# A nanobody against an L-arabinokinase-like protein

A phenylalanine on a β-strand is the landmark of this site, flanked by a proline-containing loop and nearby helices. The target is an L-arabinokinase-like protein from flowering plants (Mesangiospermae), possibly a single domain of it. All structures and outcomes here were computed by modelling the interface, and none was measured.

Target: MVGIEQKGDGVRKHRPLVFAYYVTGHGFGHATRVVEVVRHLINAGHIVHAVTGAPDFVFTSEIQSPRLFIRKYSETAVVPRDSILTTEVEWLKSIKADLVVSDVVPVACRAAADAGIRSVCVTNFR

Starting nanobody: QVQLQESGGGLVQAGGSLRLSCAASGSSLSDYIVGWYRQAPGKEREFVAGITLNDYTLYADSVKGRFTISRDNAKNTVYLQMNSLKPEDTAVYYCAVITRALSLEGIRKASSYNYWGQGTQVTVSS

Predicted starting complex, target first:
Amino acid sequence: MVGIEQKGDGVRKHRPLVFAYYVTGHGFGHATRVVEVVRHLINAGHIVHAVTGAPDFVFTSEIQSPRLFIRKYSETAVVPRDSILTTEVEWLKSIKADLVVSDVVPVACRAAADAGIRSVCVTNFR
Amino acid sequence: QVQLQESGGGLVQAGGSLRLSCAASGSSLSDYIVGWYRQAPGKEREFVAGITLNDYTLYADSVKGRFTISRDNAKNTVYLQMNSLKPEDTAVYYCAVITRALSLEGIRKASSYNYWGQGTQVTVSS
């Protein structure tokens, strides 16, 4: 049962949120943990765009839902170039992202800030 | 198992308008990506428009600005409003749904669609 709206003081329908989940391509073990988080978000009724350099099957073999989108993202630089940043900002706006999650992907937090979108950013900066 | 039925086709003069409907039974369209395709005689089926669960919309370049896809979850129906119709828009129009994870560009690929309606004829006279 996805979303229930009752008039008065009942349970209100919760609108699905749109997540842009940036995942580094370092090692399949890391991607596997992200798949578990993404599965939880999908099962809660949200829409997730997984932005990754990992092969699509890392996600699509585990999650069979039209709420999940895979976007190829090939980035080798720690500090993104302006053209890459501009591309990500426009893309985030185009999908109407509600939240950006960055799992050690530097461009994601900067693009979220420039797009005016909330982010949760996991960083391994030393 | 979802069943899809298109309606609203017909004969219209160039410059006119039609609204196509795609009604679903057996499942809720609110849980699927829905696309409109068309096939003119002697041509391959081509993408027209798509809509995601959160109302992100995509259009073929040839119809952008003239056609609008929308969803009415209360009626379990997706619409294609077609304005400024041209003879080149003459085709059988099909609705279809995607039930699995994909790239955003996959919405434009007929192979991504799992279930198809039977089609409705649109004929635009000059």
């Amino acid at each position: 049962m996805v979303g229930i709206e009752q008039k008065g003081d009942g349970v209100r329908k919760h609108r699905p949120l749109v997540f842009a989940y940036y995942v580094t391509g370092h090692g399949f073990g890391h991607a596997t943990r992200v798949v578990e988080v993404v599965r939880h978000l999908i099962n809660a009724g949200h829409i997730v765009h997984a932005v990754t350099g990992a092969p699509d099957f890392v996600f699509t073999s585990e999650i069979q839902s039209p709420r999940l989108f895979i976007r190829k993202y090939s980035e080798t630089a720690v500090v993104p170039r302006d053209s890459i940043l501009t591309t990500e900002v426009e893309w985030l706006k185009s999908i109407k992202a509600d939240l950006v999650v960055s799992d050690v992907v530097p461009v994601a937090c900067r693009a979220a800030a420039d797009a005016g979108i909330r982010s949760v950013c996991v960083t391994n900066f030393r | 198992q979802v069943q899809l039925q298109e309606s609203g086709g017909g004969l219209v003069q160039a410059g006119g308008s039609l609204r196509l409907s795609c009604a679903a039974s057996g499942s809720s369209l609110s849980d699927y990506i829905v696309g409109w395709y068309r096939q003119a005689p002697g041509k391959e089926r081509e993408f027209v428009a798509g809509i995601t669960l959160n109302d992100y919309t995509l259009y073929a370049d040839s119809v952008k600005g003239r056609f609008t896809i929308s969803r009415d979850n209360a009626k379990n129906t997706v619409y294609l409003q077609m304005n400024s119709l041209k003879p080149e828009d003459t085709a059988v129009y099909y609705c279809a749904v995607i039930t699995r994870a994909l790239s955003l560009e996959g919405i434009r690929k007929a192979s991504s669609y799992n279930y198809w309606g039977q089609g409705t004829q649109v004929t635009v006279s000059s």

Residues are numbered sequentially along each chain, without an antibody numbering scheme. At the start, the binder's CDR3 made backbone hydrogen bonds with target S65, L68 and I70, while binder I33, L102 and L104 surrounded the phenylalanine, F69. Changes always refer to the binder.

## 1. A101->G

A101->G, in CDR3, was predicted to bind far worse and was dropped. The alanine had rested against target L68 and shared a backbone hydrogen bond with S65, whereas the glycine variant could not be placed reliably. Losing the methyl group may have cost both packing and loop rigidity.

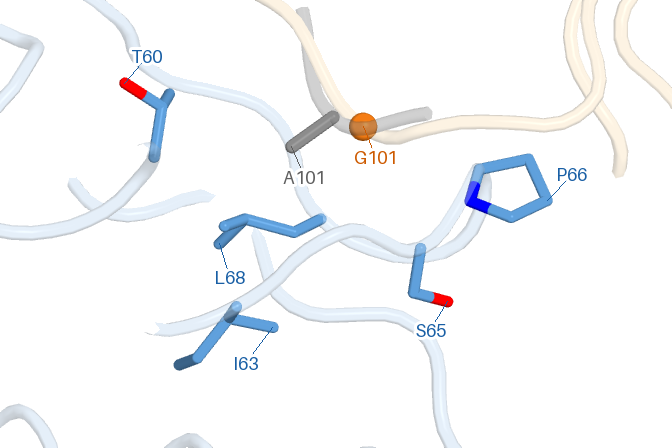
A101->G near target S65 and L68, with the old side chain gray, the new one orange and target residues blue. Here and below, any dashes link polar atoms that lie close in one sampled model; the description keeps to bonds found in a majority of the models.

## 2. L104->F

L104->F left predicted binding essentially unchanged, so leucine stayed. Either side chain at this CDR3 position lay against target H49 and F69, and the larger ring found no new partner.

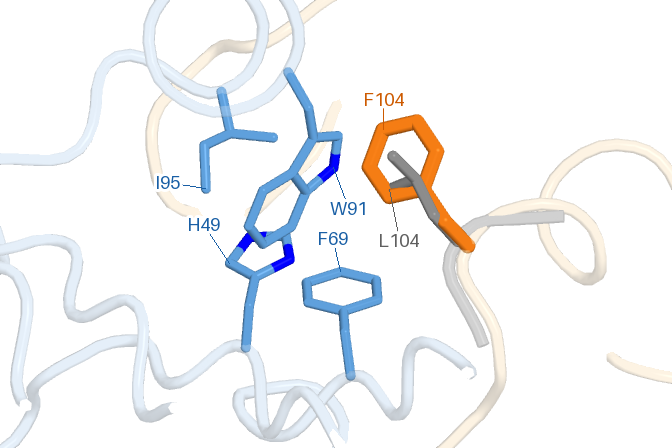
L104->F beside target H49 and F69.

## 3. R100->S

R100->S was expected to give a stronger binder and became the running best. Both residues only grazed target Q64, S65 and P66, so the contacts do not explain the gain. Perhaps the long, charged side chain had been a burden on this part of CDR3.

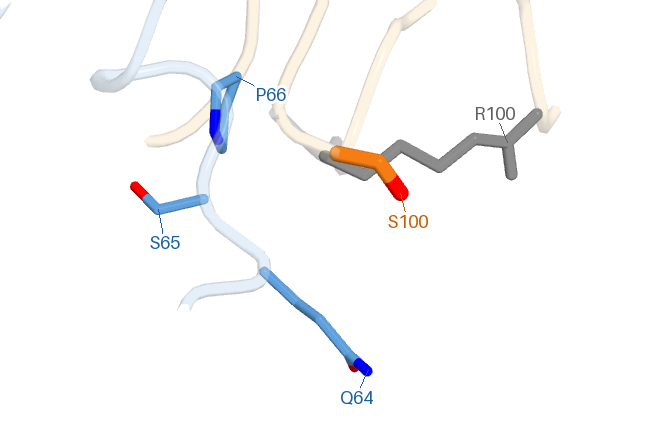
R100->S beside target Q64, S65 and P66.

## 4. I33->V

I33->V, in CDR1, had a strongly negative predicted effect and was discarded. Isoleucine had spanned target P66 and F69, but the shorter valine reached only F69. The position seemingly needed more nonpolar bulk.

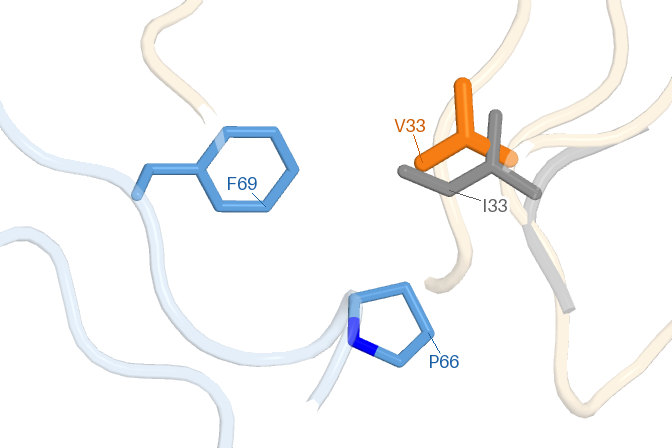
I33->V with target P66 and F69.

## 5. L53->E

L53->E made binding much less likely, by the model, and was rejected. This CDR2 leucine had leaned on target P66 and R67. Glutamate could in principle pair with the arginine, yet no dependable complex emerged, suggesting that the nonpolar fit mattered more.

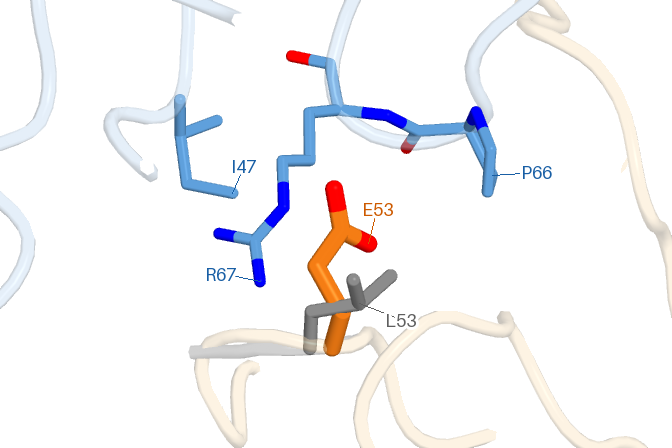
L53->E laid onto the earlier design's pose, near target I47, P66 and R67.

## 6. I33->L/L102->M

I33->L/L102->M was predicted to destabilize the complex severely, and neither change was kept. Binder I33 had touched target P66 and F69, while L102 in CDR3 had touched F69 and bonded to L68 and I70 through its backbone. The variant's placement was uncertain although both replacements were hydrophobic. Shape may have been the problem, at either position.

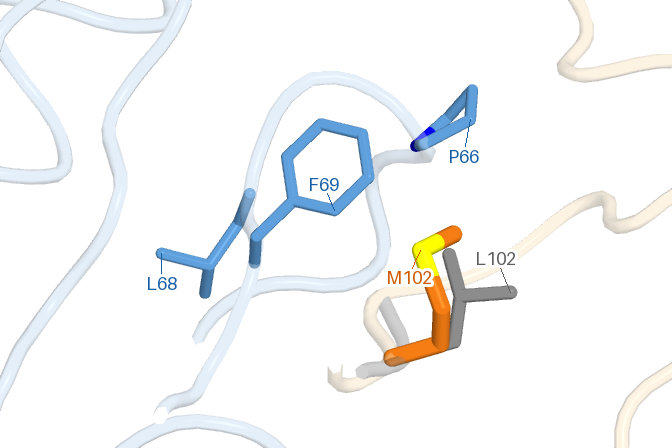
L102->M near target P66, L68 and F69.

## 7. A101->D

A101->D was expected to yield a far weaker binder and was set aside. Alanine's contacts with target S65 and L68 gave way to an unresolved binding mode. A carboxylate would plausibly be costly to bury against a leucine and the loop's backbone carbonyls.

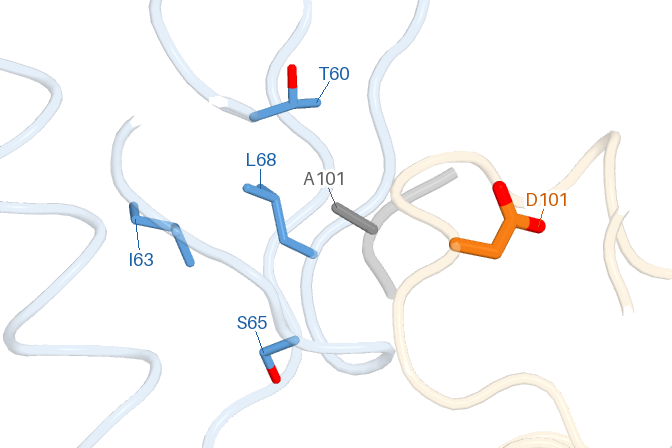
A101->D laid onto the earlier design's pose, near target T60, I63, S65 and L68.

## 8. L53->W

For L53->W the predicted effect was sharply negative, and leucine remained. The fit against target P66 and R67 was replaced by no trustworthy arrangement. Together with the glutamate result, this suggested a spot suited to a nonpolar side chain of moderate size.

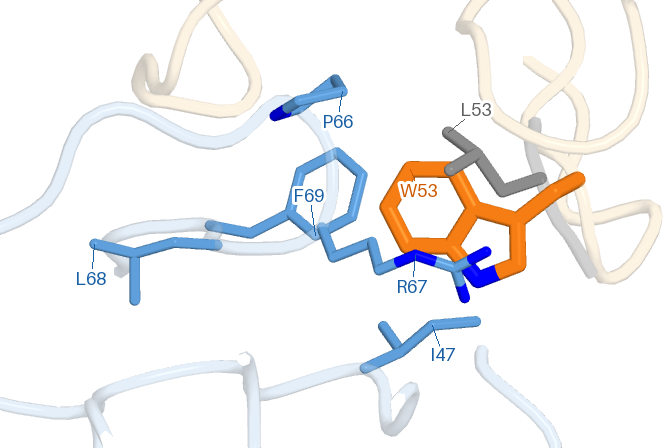
L53->W among target I47, P66, R67 and F69.

## 9. Y56->K/A101->V

Y56->K/A101->V was predicted to bind much worse and was not adopted. Y56, in CDR2, had only brushed target S94 and I95, while A101 had met S65 and L68. The model could not settle on a complex. Valine may have crowded the loop, but the new lysine could also have been responsible.

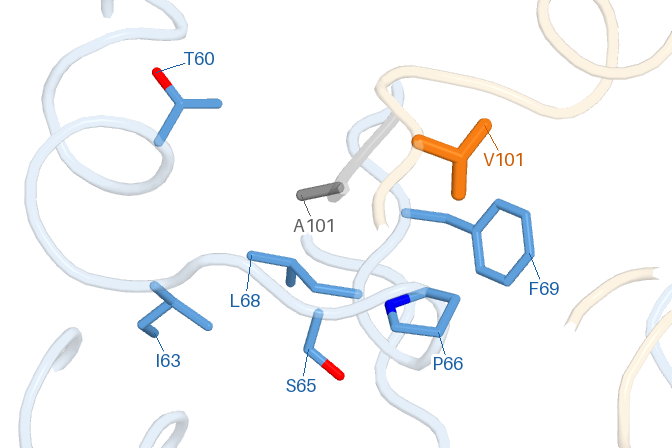
A101->V near target T60, I63, S65 and L68.

## 10. L102->T

L102->T was predicted to stabilize the complex and joined S100 in the running best. Threonine preserved the backbone bonds to target L68 and I70 and the contact with F69, so no new interaction accounted for the gain. Its β-branched side chain favors extended backbones, which may have helped CDR3 pair with the target strand.

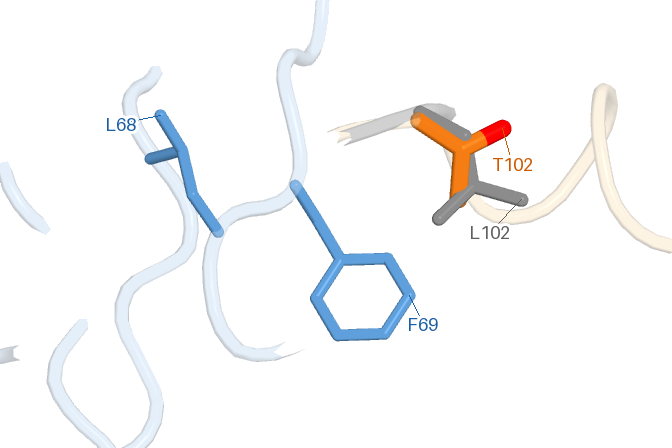
L102->T beside target L68 and F69.

## 11. T52->W/A101->L

T52->W/A101->L was far less likely to bind, by the model, and was abandoned. T52, in CDR2, had sat against target F69, and A101 against L68. With both enlarged, no credible placement was found. Crowding at either position was a possible cause.

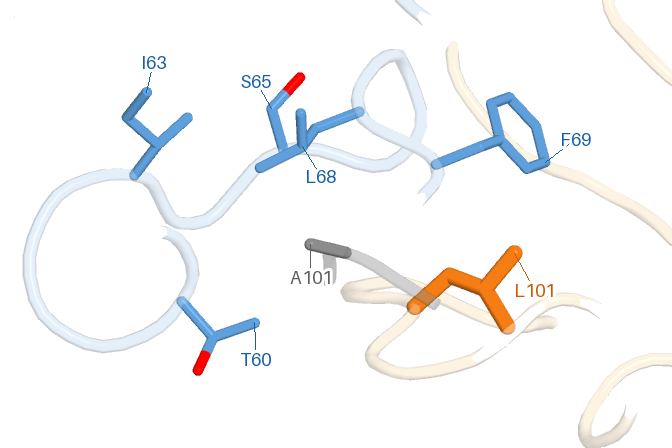
A101->L near target T60, I63, S65 and L68.

## 12. A101->N/S103->F

A101->N/S103->F was expected to be a much weaker binder and was not retained. Asparagine kept alanine's contacts, reached target T60 and hydrogen-bonded to the I63 backbone. In CDR3, S103 had scarcely met target F69 and I70, whereas phenylalanine lay against D56, I70 and K72. Binder S100 gained a hydrogen bond to Q64, and L104 lost touch with H49. These mostly richer contacts do not explain the large decline.

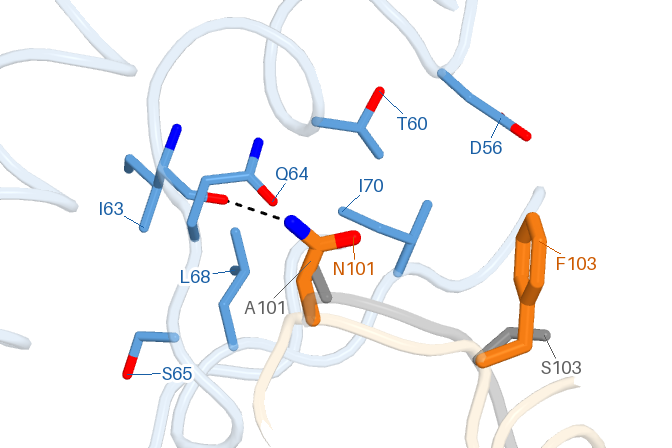
A101->N/S103->F among target D56, T60, I63, L68 and I70.

## 13. A101->V/T102->Y

A101->V/T102->Y was predicted to bind worse, leaving the running best as it was. Valine held no lasting contact. Tyrosine took over the space by target T60, I63 and L68, keeping the backbone bond to I70 but losing the one to L68 and the contact with F69. Binder T52 also left F69 and Y56 left I95, while N54 reached V18 and S100 reached S65. CDR3 appeared to have shifted to a less favorable fit.

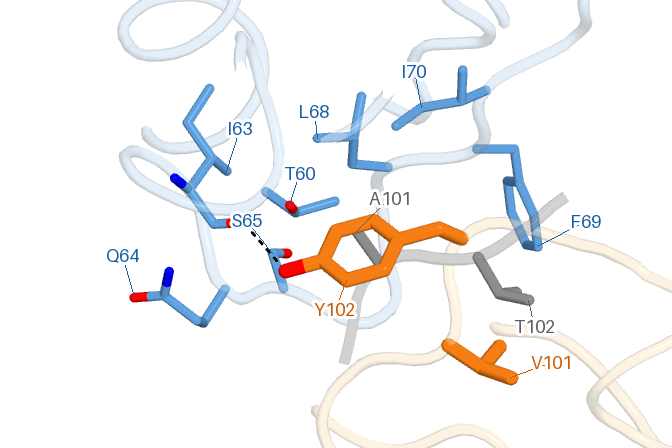
A101->V/T102->Y near target T60, I63, L68 and I70.

## 14. A101->T/L104->D

A101->T/L104->D had a positive predicted effect and became the running best. Threonine kept alanine's contacts, extended to target T60 and I70, and added hydrogen bonds to the I63 and S65 backbone. Aspartate gave up H49, stayed by F69, reached R71 and bonded backbone to backbone with I70. Binder N54 gained hydrogen bonds to H49 and the I95 backbone, although T102 lost its bond to L68. The polar additions probably helped, but this step could not divide the credit.

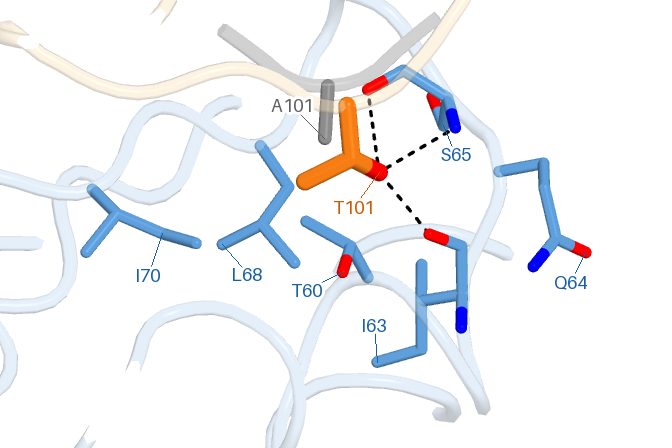
A101->T among target T60, I63, S65, L68 and I70.

## 15. I33->F/T101->S

I33->F/T101->S was predicted to bind better, and both changes were carried forward. Isoleucine had by then touched only target P66, whereas phenylalanine met F69 and neighboring binder Y32 took up P66. Serine retained T60, L68, the I63 hydrogen bond and the backbone pairing with S65, but gave up I70 and the additional S65 bond. Binder T102 recovered its bond to L68, L53 reached I47, and Y56 left F69. Aromatic packing and a less crowded CDR3 may both have contributed.

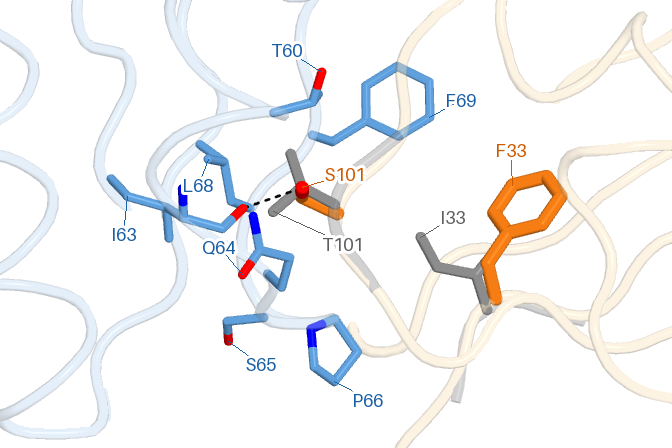
I33->F/T101->S near target T60, I63, P66, L68 and F69.

## 16. D104->L

Restoring leucine with D104->L was expected to give a weaker binder, so aspartate stayed. Leucine kept the backbone bond to target I70 and touched F69, but lost the hydrogen bond to the K72 backbone. This isolated change suggested that a polar anchor was worth more here than hydrophobic contact.

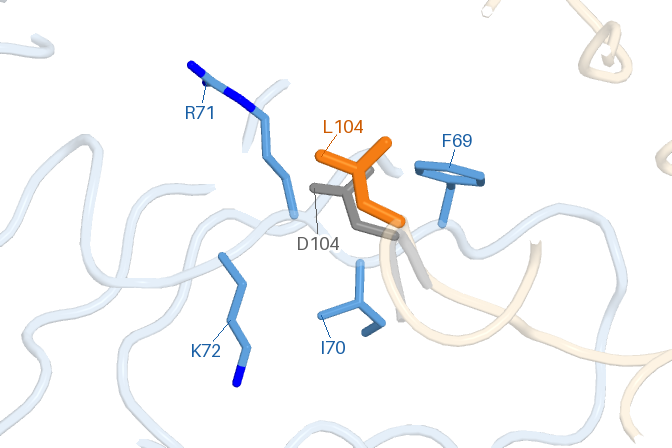
D104->L beside target F69, I70, R71 and K72.

## The resulting design

The best design overall came from step 15 and carried I33->F/R100->S/A101->S/L102->T/L104->D. It was predicted to bind far better than the start, with a confidently modelled interface.

Final nanobody: QVQLQESGGGLVQAGGSLRLSCAASGSSLSDYFVGWYRQAPGKEREFVAGITLNDYTLYADSVKGRFTISRDNAKNTVYLQMNSLKPEDTAVYYCAVITSSTSDEGIRKASSYNYWGQGTQVTVSS

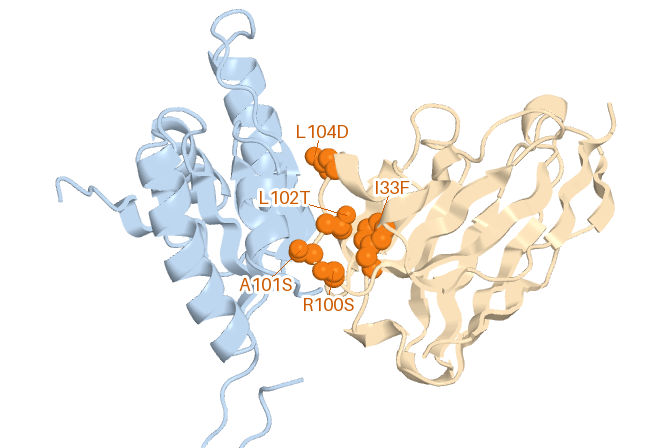
The final complex, with the target pale blue, the binder pale orange and side chains that differ from the start as orange spheres.

## What the target wants

The predictions favored a CDR3 whose backbone paired with target S65, L68 and I70, carrying compact polar side chains. Serine beat arginine at binder position 100, threonine beat leucine at 102, and aspartate at 104 reached the K72 backbone. Position 101 appeared to suit a small, uncharged residue, with serine or threonine able to bond to the I63 backbone, although both arrived alongside other changes.

Around this pairing, the final model enclosed target F69 with binder F33, T52, L58, T102 and I107, and covered P66 with Y32 and L53. Binder N54 and Y56 bonded to target H49 and W91 respectively, while S103 bonded to D56. Binder E105 formed a salt bridge with K72, despite lying near the like-charged D56.

The predictions argued against glycine or aspartate at 101, valine at 33, and glutamate or tryptophan at 53. Valine, leucine and asparagine at 101 also fared poorly, but only in paired changes, so their share of the blame remained uncertain.